Q: The target is the Tol-pal system-associated acyl-CoA thioesterase from Pseudomonadota.

Target sequence: MKGESIFRVYYEDTDAGGIVYHANYLRFMERGRAEWLRSLGLDQNILKTDYSILFVVVKSEIYYKSPARLDDQIKVFTEVKQLKRASVIFAQRIENSLVELCMANNVVACVDSKSLVPKRIPDQLLGIFTNGD

Starting binder: FKELIREIRDIIWAMIAIYPIIQPDELFKKGMDAFEEFADLMHDYEKDPSEENIQKLRKLKEKAKKLLKEFEEKAAQ

Backbone model:
Amino acid sequence: MKGESIFRVYYEDTDAGGIVYHANYLRFMERGRAEWLRSLGLDQNILKTDYSILFVVVKSEIYYKSPARLDDQIKVFTEVKQLKRASVIFAQRIENSLVELCMANNVVACVDSKSLVPKRIPDQLLGIFTNGD
Amino acid sequence: FKELIREIRDIIWAMIAIYPIIQPDELFKKGMDAFEEFADLMHDYEKDPSEENIQKLRKLKEKAKKLLKEFEEKAAQ
């Protein structure tokens, strides 16, 4: 399933030059993944309490194309690029009204919420993620 | 047995922690393959705690130790 989330760039997101500090694009993408999960009826609480799992980011590969500025409205697009038994690769990109601002591949790994031992994505969630529709 | 699982987990996370320093895509893929294998073997062991499945975990430990050395050697360059 593809997700779309809309955010406003606030002063706290920018640096002295009035553009979004590059590390903050990763924060927007994390929020995008969280909203994608929520659109599927899931959130971090449900993952922890009902499935005893946690998703942790183990790699982010990000390409910066154009700066976002204060007061920009940005869209974060979230899509599953690859789904494995215990990890997911998300393809994410961010646009404003005019251009693409950045794109990334974010690899998240599924672990037991207490021990952090790698854990298979529960079959129910695997079906939800692949259905994507 | 808990010690074996803890040892494998720690080796896997040590590789993940090294990746940002070296960042070779092929080596990262090998690390994630070991991660995926560990998840599968834990699932198999939980369903069938046989000596056969314990031996598979012991083999994974040795494989992961060798792979971690490869990560460490790349990080030293």

A: All structures and binding effects here come from computation, not measurement.

Q: Would you keep or drop the mutant with D to F at binder position 33?

A: Either way; predicted binding doesn't shift, so the start remains the running best. D33, on helix 2, only grazes the target's K84, and the phenylalanine finds no lasting contact.

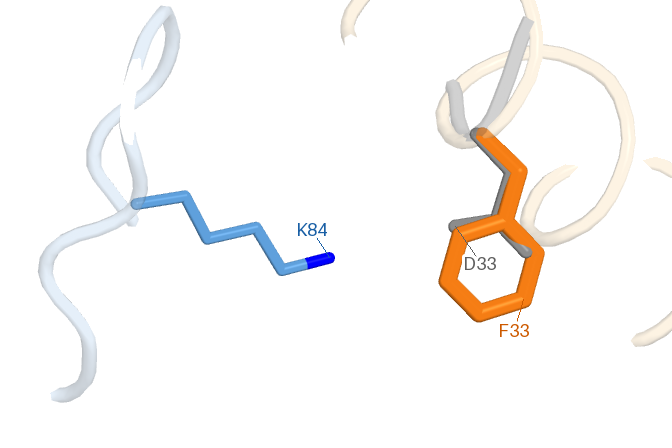
D to F at position 33 near K84, with the old side chain gray, the new one orange and target residues blue. Dashes in these pictures mark polar contacts in a single prediction; some don't hold up in repeat predictions, and the text doesn't count them.

Q: In what direction, if any, does Y to K at position 19 move binding?

A: Downward, by prediction, so it is dropped. Y19, on helix 1, lightly touches the target's K59. A lysine there might repel K59, but this mutant's placement is too uncertain to tell.

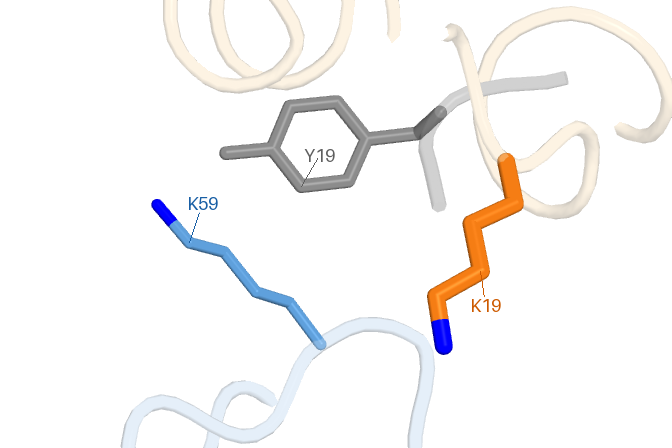
Y to K at position 19, overlaid on the earlier pose, with target K59.

Q: With A to E at position 39, is binding tighter or looser?

A: Far looser, as modelled, and the edit is discarded. A39, on helix 2, nestles against the target's P118, K119 and R120. Glutamate might seem to suit those basic neighbors, but no reliable pose emerges. It probably doesn't fit.

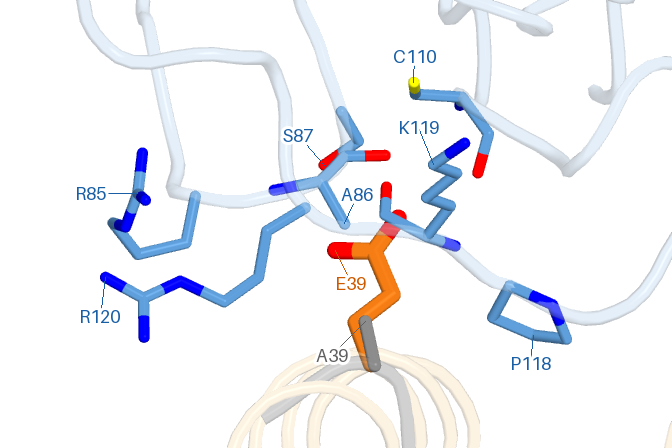
A to E at position 39, overlaid on the earlier pose, with target residues including P118, K119 and R120.

Q: Is binding preserved with P to Q at position 20, H to Y at 43 and A to L at 75?

A: Preserved and improved, in the prediction; this becomes the running best. On helix 1, Q20 brushes the target's V57 and V58, where proline had no stable contact. On helix 2, Y43 still rests on the target's R120 but loses histidine's hydrogen bond to it. Position 75, on helix 3, stays off the interface. No single edit can take the credit.

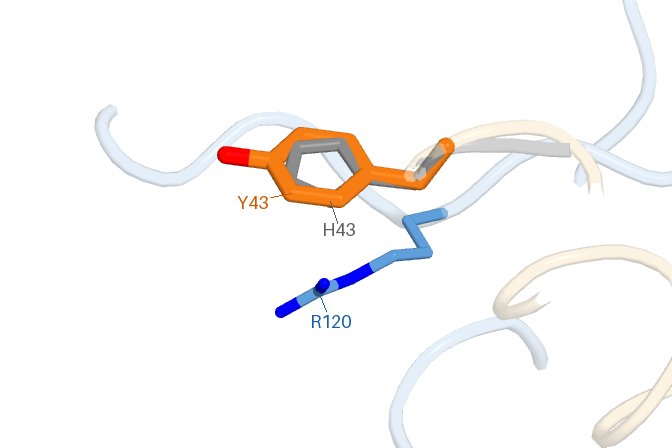
H to Y at position 43, with target R120.

Q: Does E to N at position 46 make a weaker binder?

A: Not weaker, just equivalent in predicted binding, so E46 stays. Neither side chain at this helix 2 position holds a contact with the target.

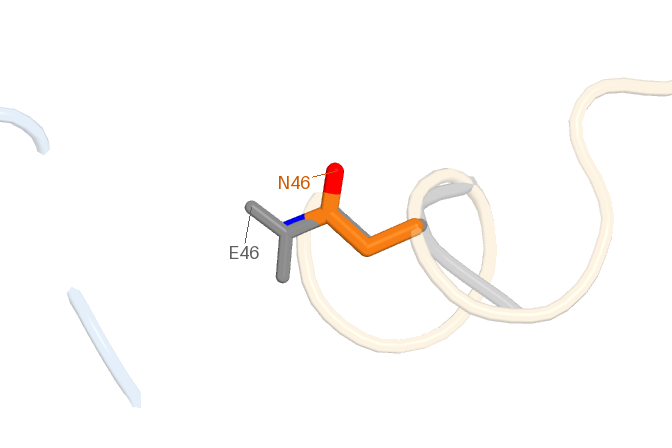
E to N at position 46, with no target residue near enough to draw.

Q: Would you keep F to H at position 35?

A: Drop it; computed binding suffers. F35, on helix 2, lies against the target's A86, A109, V111 and P118. Histidine adds hydrogen bonds to the backbone of A86 and C110 but loses V111. This nonpolar patch seems to value a large hydrophobic ring over those bonds.

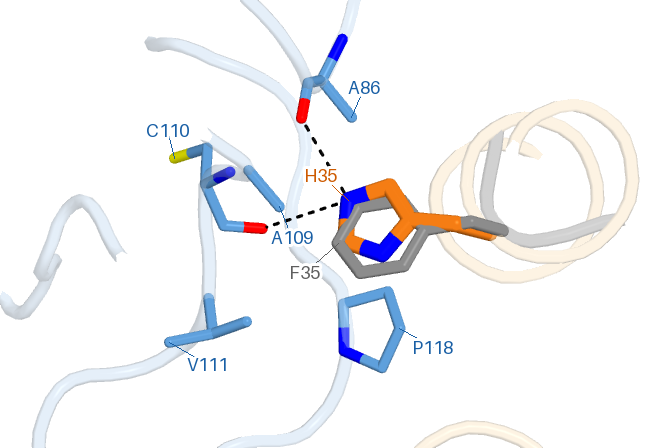
F to H at position 35, with target A86, A109, C110, V111 and P118.

Q: Which way does D to E at position 25 move binding?

A: Upward, by prediction, making this the running best. Both acids on helix 2 form a salt bridge with the target's K59. Elsewhere, binder Q20 gains a hydrogen bond to the backbone of target V58, while binder M32 loses touch with V58. Glutamate's extra reach may let the binder settle more favorably.

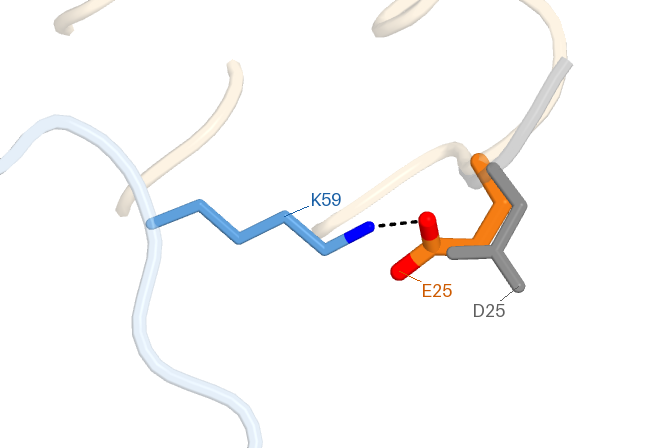
D to E at position 25, with target K59.

Q: Is binding tighter or looser with Q to K at position 20 and E to D at 25?

A: Looser, as modelled, so neither is kept. K20 leans on the target's V58 without glutamine's backbone hydrogen bond. D25 still pairs with the target's K59, and binder M32 returns to V58. Undoing the previous gain could explain the drop, so lysine's share is unclear.

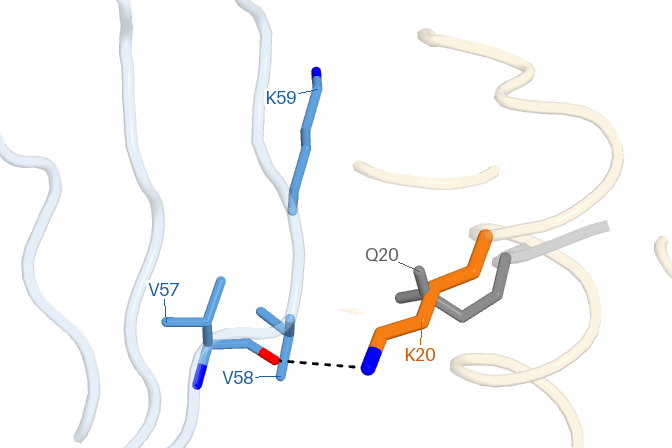
Q to K at position 20, with target V57, V58 and K59.

Q: Is binding preserved with A to E at position 39 on the present running best?

A: No, predicted binding is greatly reduced, and alanine stays. Again the glutamate mutant has no trustworthy pose, which suggests that the snug seat against the target's P118, K119 and R120 cannot accommodate it.

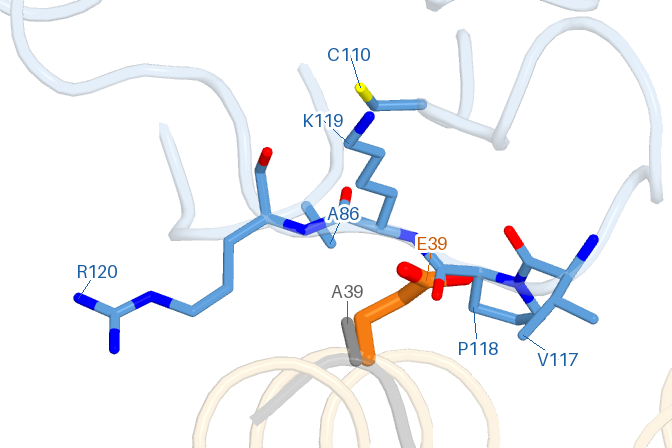
A to E at position 39, overlaid on the earlier pose, with target residues including V117, P118, K119 and R120.

Q: Do G to L at position 31 and Y to H at 43 weaken the binder?

A: No, it is predicted to be far stronger, and it becomes the running best. H43 keeps tyrosine's contact with the target's R120 and restores the hydrogen bond. Position 31 has no firm target contact before or after, though replacing flexible glycine may stabilize helix 2. The two effects can't be separated.

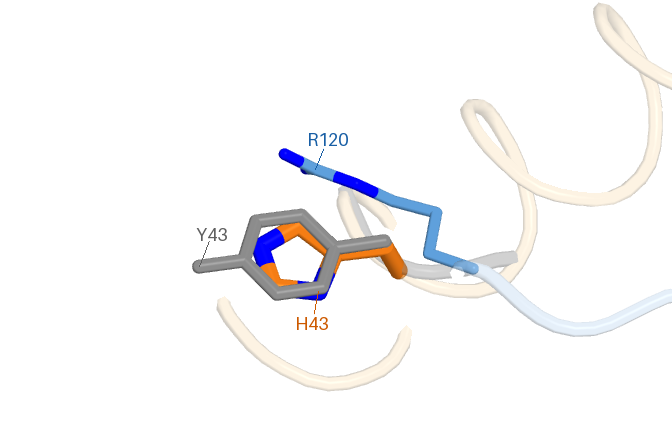
Y to H at position 43, with target R120.

Q: Keep or drop Q to P at position 20 with P to S at 24?

A: Either way; computed binding holds level, and the running best stands. In that design Q20 only skims the target's V57 and V58, so proline apparently gives up little by losing them. Position 24, in the binder's loop, engages the target with neither residue.

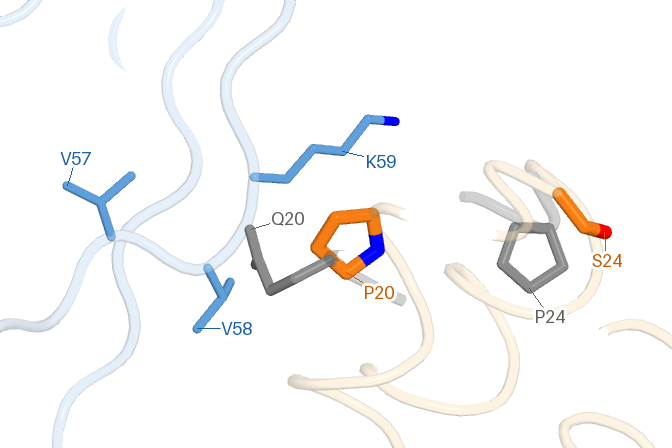
Q to P at position 20 and P to S at 24, with target V57, V58 and K59.

Q: In what direction does A to S at position 14 move binding?

A: No direction; predicted binding stays put, and A14 remains. This helix 1 position has no persistent target contact as alanine or serine.

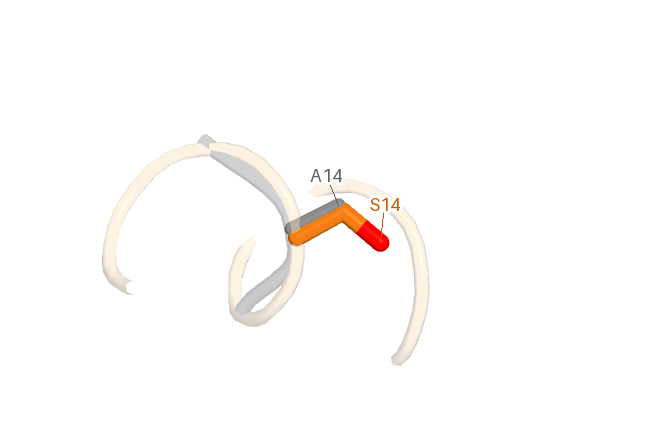
A to S at position 14, with no target residue within drawing range.

Q: Is binding tighter or looser with R to Q at position 9, E to P at 25 and F to V at 35?

A: Far looser, by prediction, so all are dropped. On helix 1, Q9 keeps arginine's hydrogen bond to the target's S115 backbone and its contact with V117, but loses L116. P25 gives up the salt bridge to target K59. V35 reaches only P118, whereas phenylalanine also covered the target's A86, A109, C110 and V111.

Binder I5 also leaves target V117, and binder I16 and F28 leave V58, though M32 returns to it. The stripped patch and missing salt bridge are plausible causes, but neither is isolated.

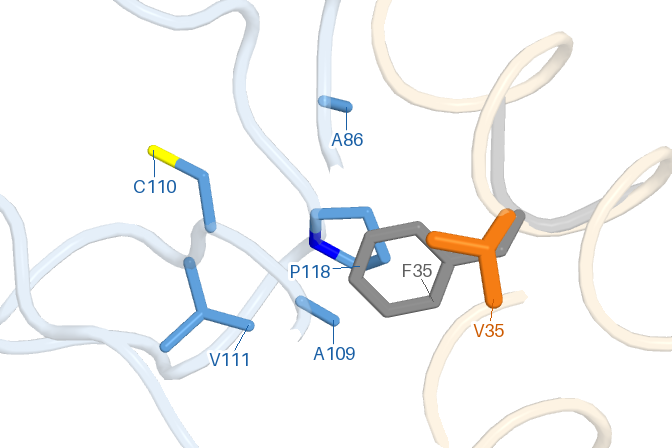
F to V at position 35, with target A86, A109, C110, V111 and P118.

Q: Is binding preserved with I to V at position 5 and A to L at 39?

A: No, modelled binding falls sharply, and both are discarded. On helix 1, the shorter V5 scarcely reaches the target's V117, which isoleucine rested against. L39 retains alanine's partners, but the interface rearranges. Binder I16 and F28 lose target V58, and F35 loses A86, while binder Y19, Q23 and M42 pick up V58, the S60 backbone and V117, respectively. Bulk at 39 may pry the binder out of place, in line with the glutamate results, though V5 could contribute.

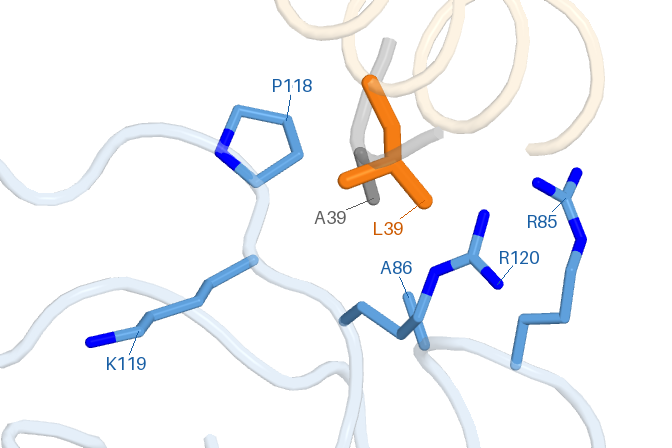
A to L at position 39, with target R85, A86, P118, K119 and R120.

Q: Does Q to R at position 23 make a weaker binder?

A: Not weaker, just comparable in the prediction, so Q23 stays. Glutamine in this loop has no steady partner. Arginine hydrogen-bonds to the target's S60 backbone, and binder M32 regains target V58. The contacts don't explain why these additions bring no gain.

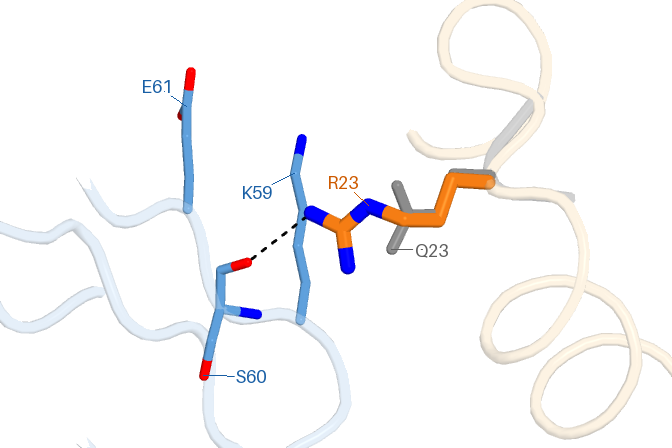
Q to R at position 23, with target K59, S60 and E61.

Q: Would you keep I to L at position 11, Q to R at 23 and K to A at 69?

A: Either way; expected binding is about the same, and the running best stands. R23 again reaches the target's S60 backbone, and binder M32 again meets V58. Positions 11, on helix 1, and 69, on helix 3, stay clear of the target before and after.

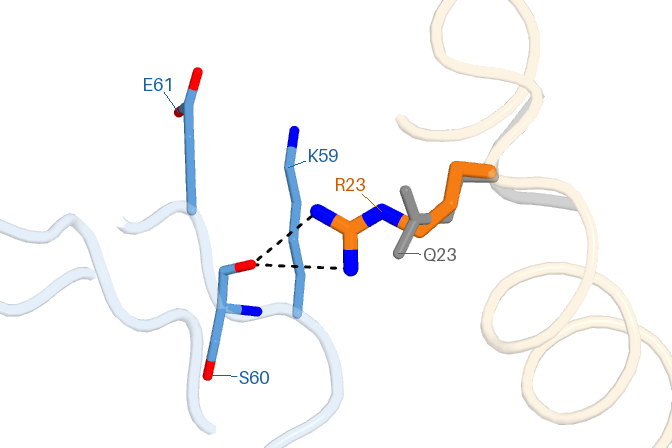
Q to R at position 23 in the combined mutant, with target K59, S60 and E61.

Q: Which design is best overall?

A: The one carrying P to Q at position 20, D to E at 25, G to L at 31 and A to L at 75. It is predicted to bind far better than the start, with a confidently modelled interface.

Final binder: FKELIREIRDIIWAMIAIYQIIQPEELFKKLMDAFEEFADLMHDYEKDPSEENIQKLRKLKEKAKKLLKEFEEKLAQ

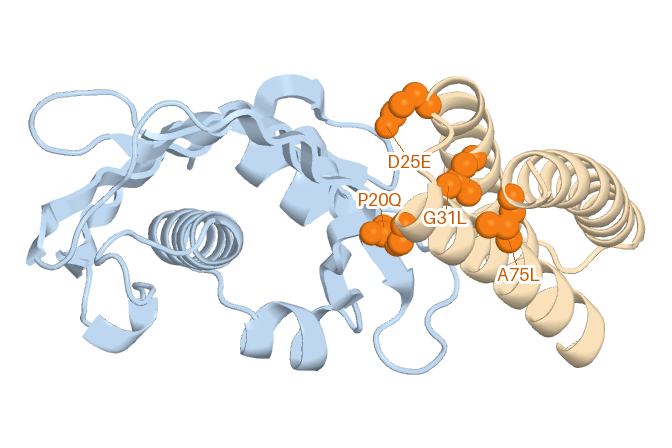
The whole final complex, with the target pale blue, the binder pale orange and side chains that differ from the start as orange spheres.

Q: What does this target want from a binder?

A: The predictions favor a large hydrophobic ring at binder position 35, covering the target's A86, A109, C110, V111 and P118, and a small alanine at 39 against P118, K119 and R120. Near target K59, they favor glutamate over aspartate at 25, and tyrosine over lysine at 19. Histidine at 43 with leucine at 31 is favored as a pair.

Other modelled contacts go untested individually. Binder I5 and F38 provide nonpolar cover for target V117, W13 for V56, and I16 and F28 for V58. Binder R9 and W13 hydrogen-bond to the backbone of S115 and L116, E36 to the backbone from R85 to S87, and D40 pairs with R120.

The predictions argue against larger side chains at 39, smaller or polar ones at 35, and counting on extra hydrogen bonds, which bring no computed gain at 23 or 35.